Side-chain swaps in a minibinder against a Dothideomycetes AA1-like domain-containing protein

Target sequence: MFSKLTILALPALAAAASCPAPPSPPSNPSCGSTHPKWTLDPINLSSYYTYTSPSASGPKLGSFSFTFATDQVDYEAQCSGSSVNPQGIFYGSQVFECVTPGGSGSKTTSFSFDSASSVVSVNTTFTCCDVCDVVYTTIGSVKIDLECETSTWRNPDWVAGELYSNTTTVCEPGAATVQL

Starting binder, 94 residues: GELVYEKELIFTVKGKEYKGILKIYKEEDEELPGYIYYRAELFIPELNINVIFYEDPEEGLDLEEIFNKYMAEFMDMIYEHVLLPKVEQIEKAQ

Backbone model:
């Protein structure tokens, strides 16, 4: 099984000339920016690996979450995803939808997490004016760096049919800020 | 991927019911032509939970049997580490 991780730093091109003349400046002056500032905070990551024998691994559960903010809009997105995969947490290309206030139509945010490279990729869509249906899409990525601790429990009296071990990783909540 | 299965599920967490939607997609490996696997997505919108599963085909089992076996193998881990903490977080925020 393969995944593709694509890191794109291209902002969406604004559609000009289809809107009436704006009656006033947008309330957020950065909204149409091609160089937005992103904040992911807090970032939470944990994983639980299960083994059923010394030589056989079971499923690997990963949980990843963050609150996403861009200086282009005044709301935040709540992003979270969980993965169960024997090959590793978040193995393959997995895209998760975030929750935004009033989130439908032109206000969407989605993300993927590549645990091997520690890169979070975000695709966010929004509008900058109430009387204009111009939709902006910003796609970008950020490498995160978390402080994590791993511990392993092992069944000292293991026999076939019982759980052999469980390895837990829990990271301190982190944060990332990136100027695109 | 082709959507090949969809089912509504009910999850009870601390005495409250939450609806989830299980969707299963048939995927073909990009580097191994002819190799088929299944990607399951469990979405619980009230809790903002999305869990993604992968499973290989098994001889003698249909798709529902494969995913029921897989769910049984790790549902306690999902409950303990995903569902319950999320419900408790929401309760604290209220």
């Amino acid at each position: 099984m393969f995944s593709k991780l694509t890191i794109l730093a291209l902002p969406a091109l604004a559609a000009a000339a289809s809107c009436p003349a704006p009656p006033s400046p947008p309330s957020n002056p950065s909204c149409g920016s091609t160089h937005p500032k992103w904040t992911l905070d807090p970032i939470n990551l944990s994983s639980y690996y299960t083994y059923t024998s010394p030589s056989a691994s079971g499923p690997k559960l990963g949980s990843f979450s963050f609150t996403f903010a861009t200086d282009q809009v005044d709301y935040e997105a709540q992003c979270s995803g969980s993965s169960v995969n024997p090959q590793g947490i978040f193995y393959g290309s997995q895209v998760f939808e975030c929750v935004t206030p009033g989130g439908s139509g032109s206000k969407t945010t989605s993300f993927s997490f590549d645990s091997a490279s520690s890169v979070v990729s975000v695709n966010t869509t929004f509008t900058c004016c109430d009387v204009c249906d111009v939709v902006y899409t910003t796609i970008g990525s950020v490498k995160i760096d978390l402080e994590c601790e791993t511990s392993t429990w092992r069944n000292p009296d293991w026999v076939a049919g019982e759980l052999y071990s469980n390895t837990t990783t829990v990271c301190e909540p982190g944060a990332a800020t990136v100027q695109l | 991927g082709e959507l090949v299965y969809e089912k509504e599920l009910i999850f009870t967490v601390k005495g409250k019911e939450y609806k989830g939607i299980l969707k299963i997609y048939k995927e073909e490996d990009e580097e191994l032509p002819g190799y088929i696997y299944y990607r399951a997505e469990l979405f619980i919108p009230e809790l903002n939970i999305n869990v993604i599963f992968y499973e290989d085909p098994e001889e003698g089992l249909d798709l529902e049997e494969i995913f029921n076996k897989y769910m049984a193998e790790f549902m306690d881990m999902i409950y303990e580490h995903v569902l319950l903490p999320k419900v408790e977080q929401i309760e604290k925020a209220q």

The site on this fungal AA1-like domain-containing protein was mostly strand. It included the target stretch from Q78 to N85, a nearby loop carrying Q94, F96, E97 and V99, and a largely hydrophobic patch around Y48, P59 and L61. All structures and binding outcomes described here came from computation, not from experiment.

In the starting model, the binder's fourth strand, running through N48 to Y54, lay along the target, with binder N50 and I52 making backbone hydrogen bonds to target S82 and V84. The binder's first helix presented F74, M77, H81 and V82 toward the hydrophobic patch, and binder E30 formed a salt bridge with target K4. Each design was built on the running best and compared with it, beginning with this sequence.

Design 1 combined N50T and H81N, and predicted binding was reduced. Binder N50 had paired with target S82 and rested against F96, while H81 on the helix had lain against target Y48 and L61. The variant could not be placed reliably on the target, so its new contacts were unknown and neither swap could be singled out.

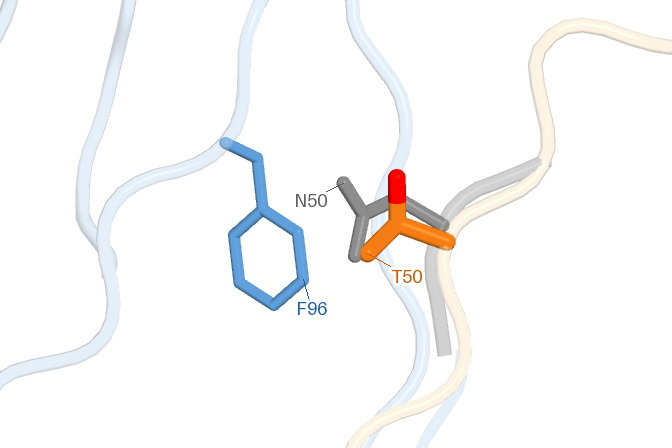
N50T near target F96, with the variant laid onto the earlier pose, the old side chain gray, the new one orange and target residues blue. Throughout, dashed lines are the polar contacts of just the one model drawn; the description keeps to bonds found in a majority of the models.

Design 2 made the strand swaps N50Q and Y54W, and predicted affinity was much higher. Q50 kept the contacts with target S82 and F96 and added hydrogen bonds to the backbone of S80 and E97, plausibly because glutamine reaches one carbon farther than asparagine. W54 stayed against target N85 and gained a backbone hydrogen bond with V84, extending the strand pairing. Either swap could have contributed, and both entered the running best.

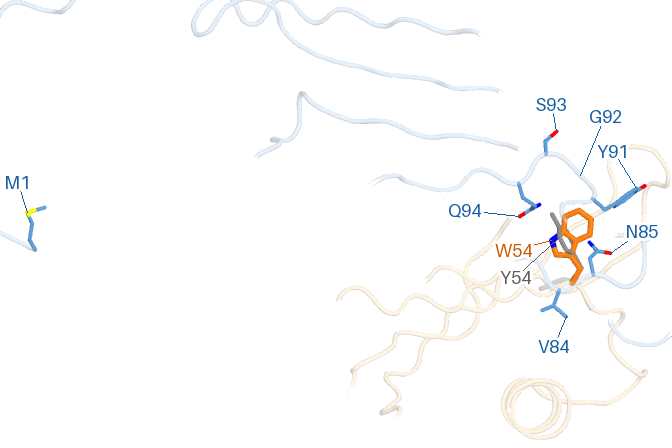
Y54W among target residues including V84, N85, Y91 and Q94.

Design 3 carried E41K, on the binder's third strand, and predicted binding was improved. Neither glutamate nor lysine touched the target steadily, so the contacts did not explain the gain. Reversing the charge may have acted at a distance or through the binder's own fold. K41 was carried forward.

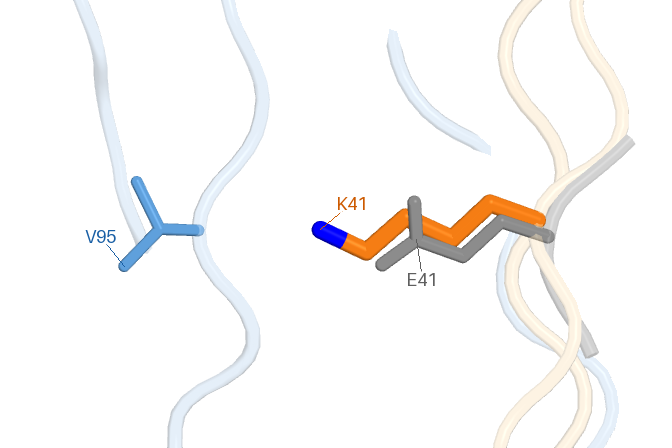
E41K with target V95.

With Q50T and W54Y, design 4 had much lower predicted affinity. The shorter threonine kept the contacts with target S82 and F96 but lost the hydrogen bonds to S80 and E97. Y54 lay against target Q94 instead of N85 and no longer paired with V84. Elsewhere, binder N48 gained a backbone hydrogen bond to S80, and M77 lost touch with V84. The bonds added in design 2 had disappeared together, which supported their importance without ranking them.

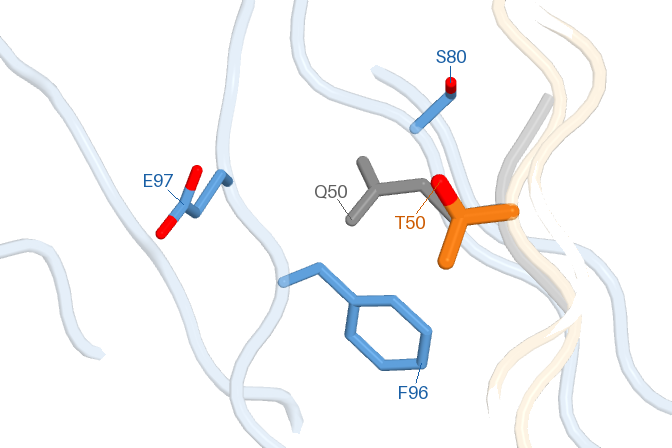
Q50T with target S80, F96 and E97.

Design 5 paired Q50E with F53L, and predicted binding was sharply reduced, with no dependable model of the complex. Glutamate resembles glutamine in shape, but it cannot donate hydrogen bonds to backbone carbonyls, and it would have put a negative charge near target E97. That was one possible cause. Another was the loss of the binder's F53 ring, which had rested on target V84.

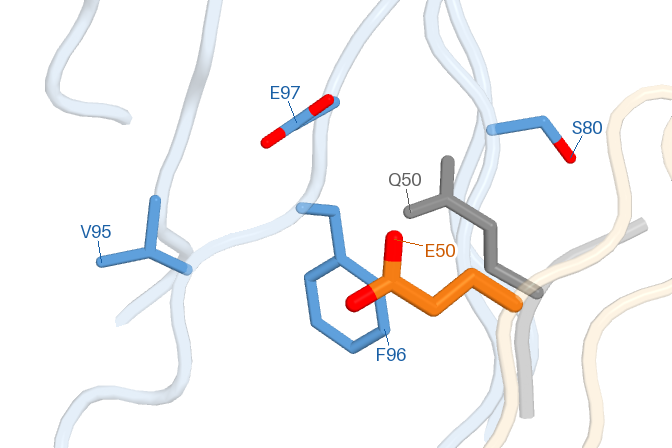
Q50E, laid onto the earlier pose, with target S80, V95, F96 and E97.

In design 6, N48G left predicted binding essentially unchanged. The asparagine, at the start of the binder's pairing strand, had hydrogen bonded to the backbone of target Q78, whereas glycine only grazed S80. That bond therefore seemed dispensable, although the running best retained N48.

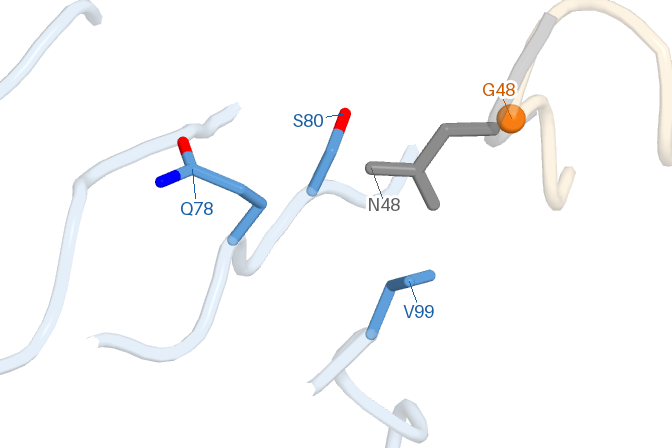
N48G with target Q78, S80 and V99.

Design 7 tried K41V, and predicted affinity was lower. Like lysine, valine made no lasting contact with the target, but binder W54 lost its backbone hydrogen bond with target V84. Lysine had now outperformed both an acidic and a hydrophobic residue here, apparently through an indirect effect.

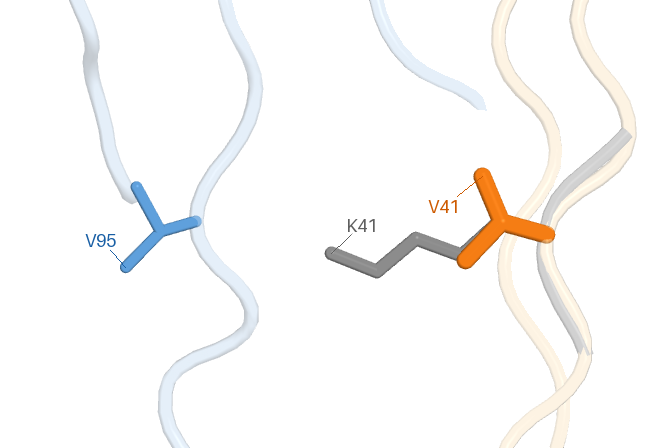
K41V with target V95.

Design 8 introduced V51L and F53I, and predicted binding was greatly reduced. These residues shared one face of the binder strand, where V51 had sat against target S82 and F53 against V84. The variant's placement was too uncertain to show what replaced those contacts. Both swaps kept hydrophobic character, so shape may have mattered more than hydrophobicity alone.

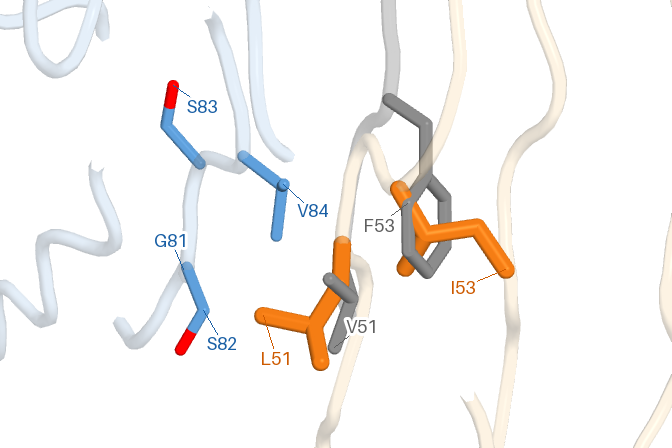
V51L and F53I, laid onto the earlier pose, with target G81, S82, S83 and V84.

For design 9, the swaps were N48Q and I52M, and predicted affinity was lower. Q48 gave up the bond to target Q78 for a backbone hydrogen bond to S80 and a contact with V99. M52 preserved isoleucine's pairing with target S82 and V84 and its contacts with Q94 and F96. The contacts offered no clear cause. Isoleucine, branched at its first side-chain carbon, generally suits strands better than methionine does, but that swap was never tested alone.

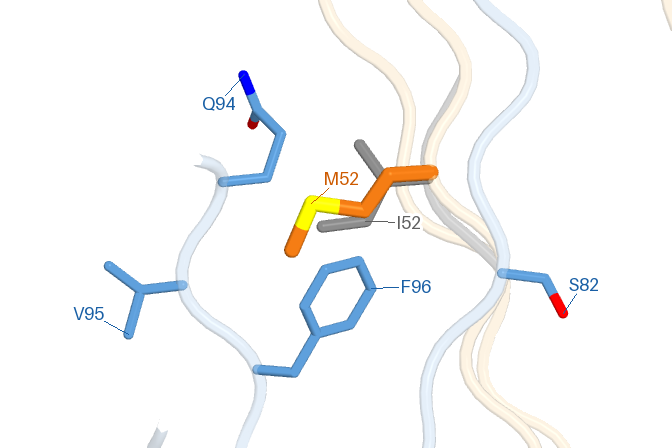
I52M with target S82, Q94, V95 and F96.

Design 10 brought together F53M and F74Y, and predicted binding was improved. M53 on the strand still touched target V84, and Y74 on the helix still touched P59 and V84. Nearby, binder I78 took over a contact with V84 from M77. Flexible methionine may have let strand and helix settle more closely around that valine, though the added tyrosine hydroxyl could also have played a part. Both swaps joined the running best.

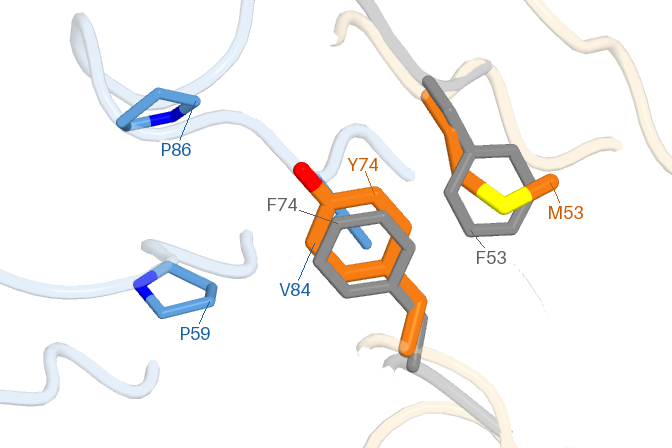
F74Y and F53M with target P59, V84 and P86.

Design 11, with D62S and M77I, showed about the same predicted affinity. Binder position 62 lay in a loop and had no stable target contact with either side chain. On the helix, I77 kept methionine's contacts with target Y48 and L61 but no longer reached P59, while binder W54 picked up a contact with Q94. Neither swap was retained.

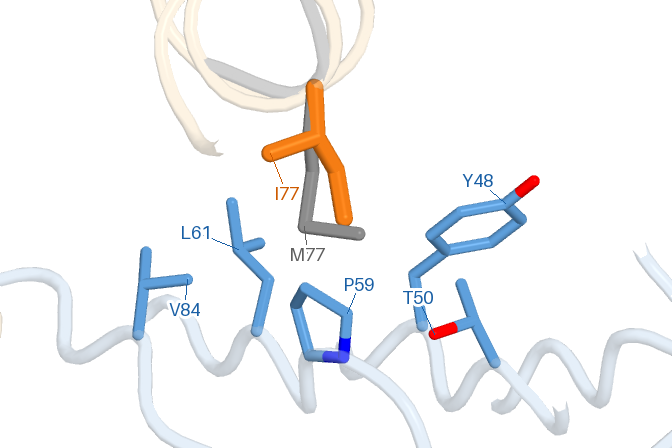
M77I with target Y48, T50, P59, L61 and V84.

The swaps in design 12 were I21T and L32K, and predicted binding was effectively unchanged. They replaced hydrophobic residues with polar ones on the binder's second strand and in a loop. Neither position engaged the target before or after, which fitted the outcome, and the running best stayed as it was.

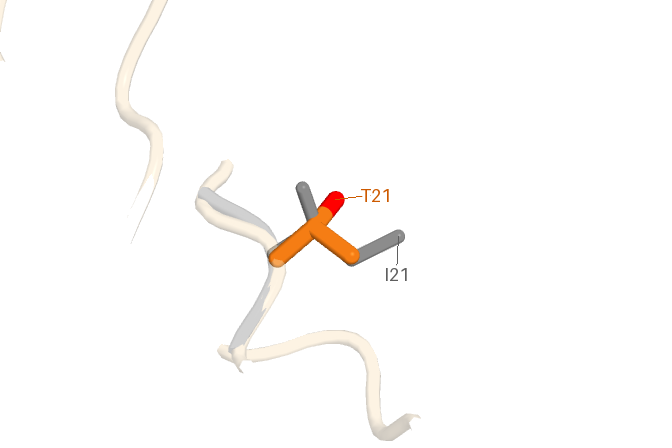
I21T, with no target residue close enough to be drawn.

Design 13 altered the helix with I78V and V82H, and predicted affinity was far lower. Binder I78 had leaned on target V84, and binder V82 on target L61. No trustworthy bound arrangement emerged. Shortening one side chain and putting a larger, polar ring against a leucine could each have disturbed the hydrophobic contact between helix and target.

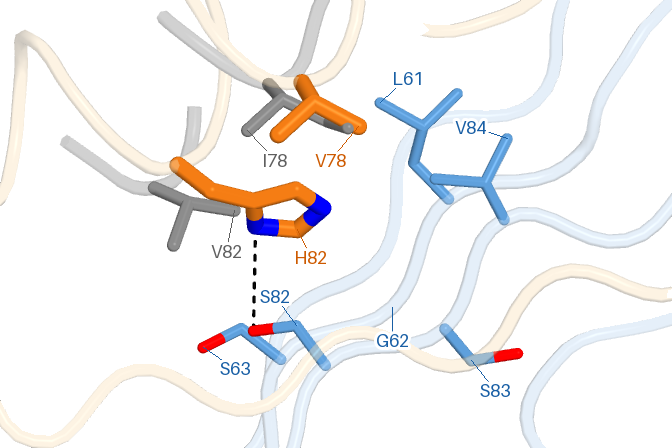
V82H and I78V with target L61, G62, S63, S82, S83 and V84.

Design 14 made the single swap E17D, and predicted binding stayed about the same. This residue on the binder's second strand kept its charge and remained away from the target, so little effect was to be expected. The swap was not kept.

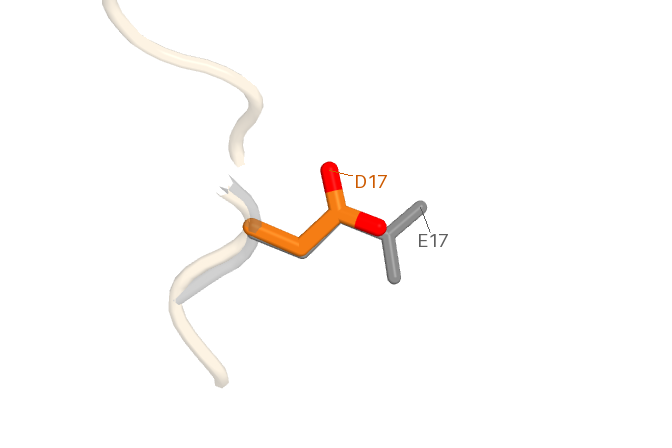
E17D, with no target residue near enough to appear.

Design 15 tested M77I alone, and predicted affinity was again essentially unchanged. Isoleucine held on to target Y48 and L61 and lost P59, and binder M53 lost its contact with V84. Together with design 11, this suggested that either hydrophobic side chain served and that reaching P59 from here was optional. The running best kept methionine.

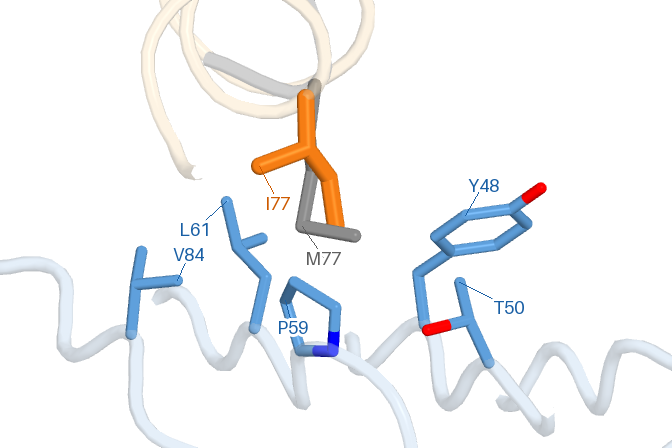
M77I beside target Y48, T50, P59, L61 and V84.

In design 16, V51A reduced predicted binding. Valine had fitted against target S82 in the middle of the paired strand, whereas alanine only brushed it. Because this swap stood alone, the loss belonged to position 51, probably reflecting the smaller contact surface and alanine's weaker preference for strands.

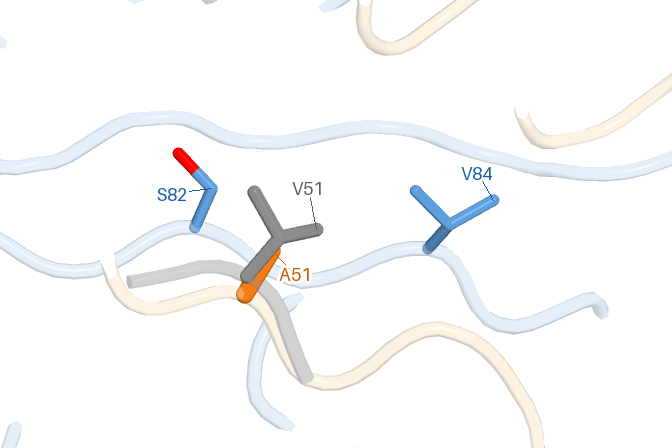
V51A with target S82 and V84.

Design 17 combined V51I and H81N, and predicted affinity was much lower. I51 still met target S82, and N81 still met Y48 and L61. However, binder M77 lost target Y48 and binder I78 lost V84, suggesting that the helix sat less snugly. Extra bulk on the strand or a smaller, polar amide against the hydrophobic patch could have caused this. Both designs containing H81N had fared worse, but each included another swap.

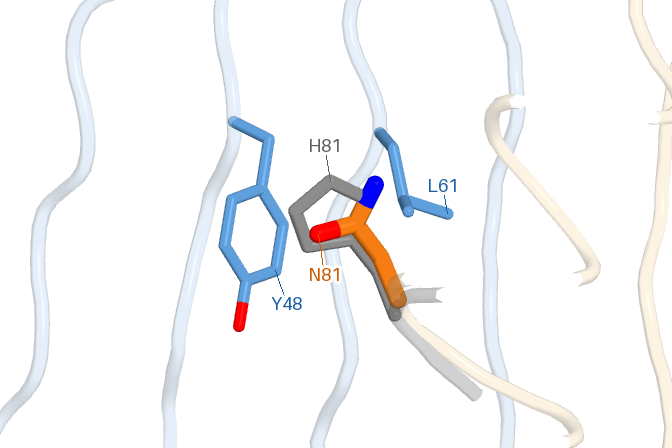
H81N with target Y48 and L61.

Design 18 carried M53W, and predicted binding was reduced. Tryptophan still touched target V84, but the neighboring binder residue W54 lost its backbone hydrogen bond with that valine. The large, rigid indole may have pushed the end of the strand out of pairing, which the smaller phenylalanine and methionine had both allowed.

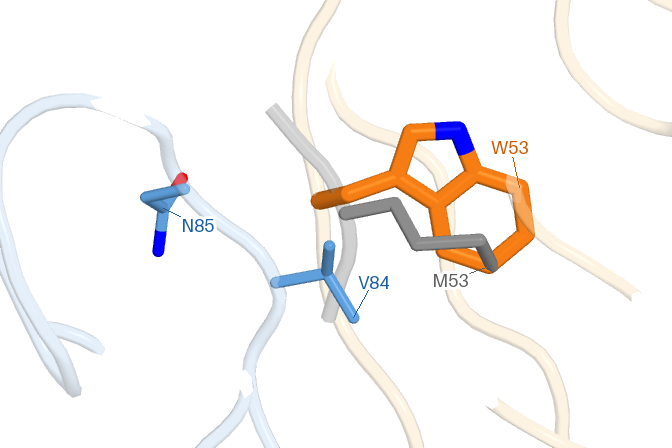
M53W with target V84 and N85.

The best design overall was design 10, which carried E41K, N50Q, F53M, Y54W and F74Y. Its interface was modelled with confidence, and its predicted affinity was much higher than that of the start, even though the original salt bridge to target K4 was absent.

Final binder sequence: GELVYEKELIFTVKGKEYKGILKIYKEEDEELPGYIYYRAKLFIPELNIQVIMWEDPEEGLDLEEIFNKYMAEYMDMIYEHVLLPKVEQIEKAQ

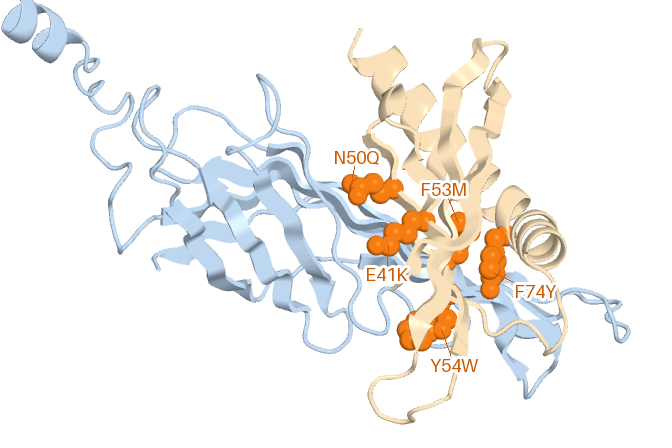
The final complex, with the target pale blue, the binder pale orange and the side chains that differ from the start as orange spheres.

The predictions favored a binder strand, positions 50 to 54, paired backbone to backbone with target S82 and V84. They favored glutamine at 50, a neutral amide long enough to reach the backbone of target S80 and E97, together with tryptophan at 54 against N85. Between these, the preferred residues were a compact valine at 51, isoleucine at 52 against target Q94 and F96, and a flexible methionine at 53 against V84.

On the helix, the predictions favored an aromatic residue at 74 over target P59 and V84, with tyrosine preferred alongside M53. Methionine or isoleucine served at 77, and the best design kept I78 against target V84, H81 against Y48 and L61, and V82 against L61. Lysine was favored at binder position 41 despite making no steady contact, while positions 17, 21, 32, 48 and 62 tolerated the swaps in otherwise neutral designs.

The clearest things to avoid, by these predictions, were valine or glutamate at 41, alanine at 51 and tryptophan at 53. Evidence from paired swaps also argued, less directly, against threonine or glutamate at 50, larger residues at 51, leucine or isoleucine at 53, and disturbing the helix face with V78, N81 or H82.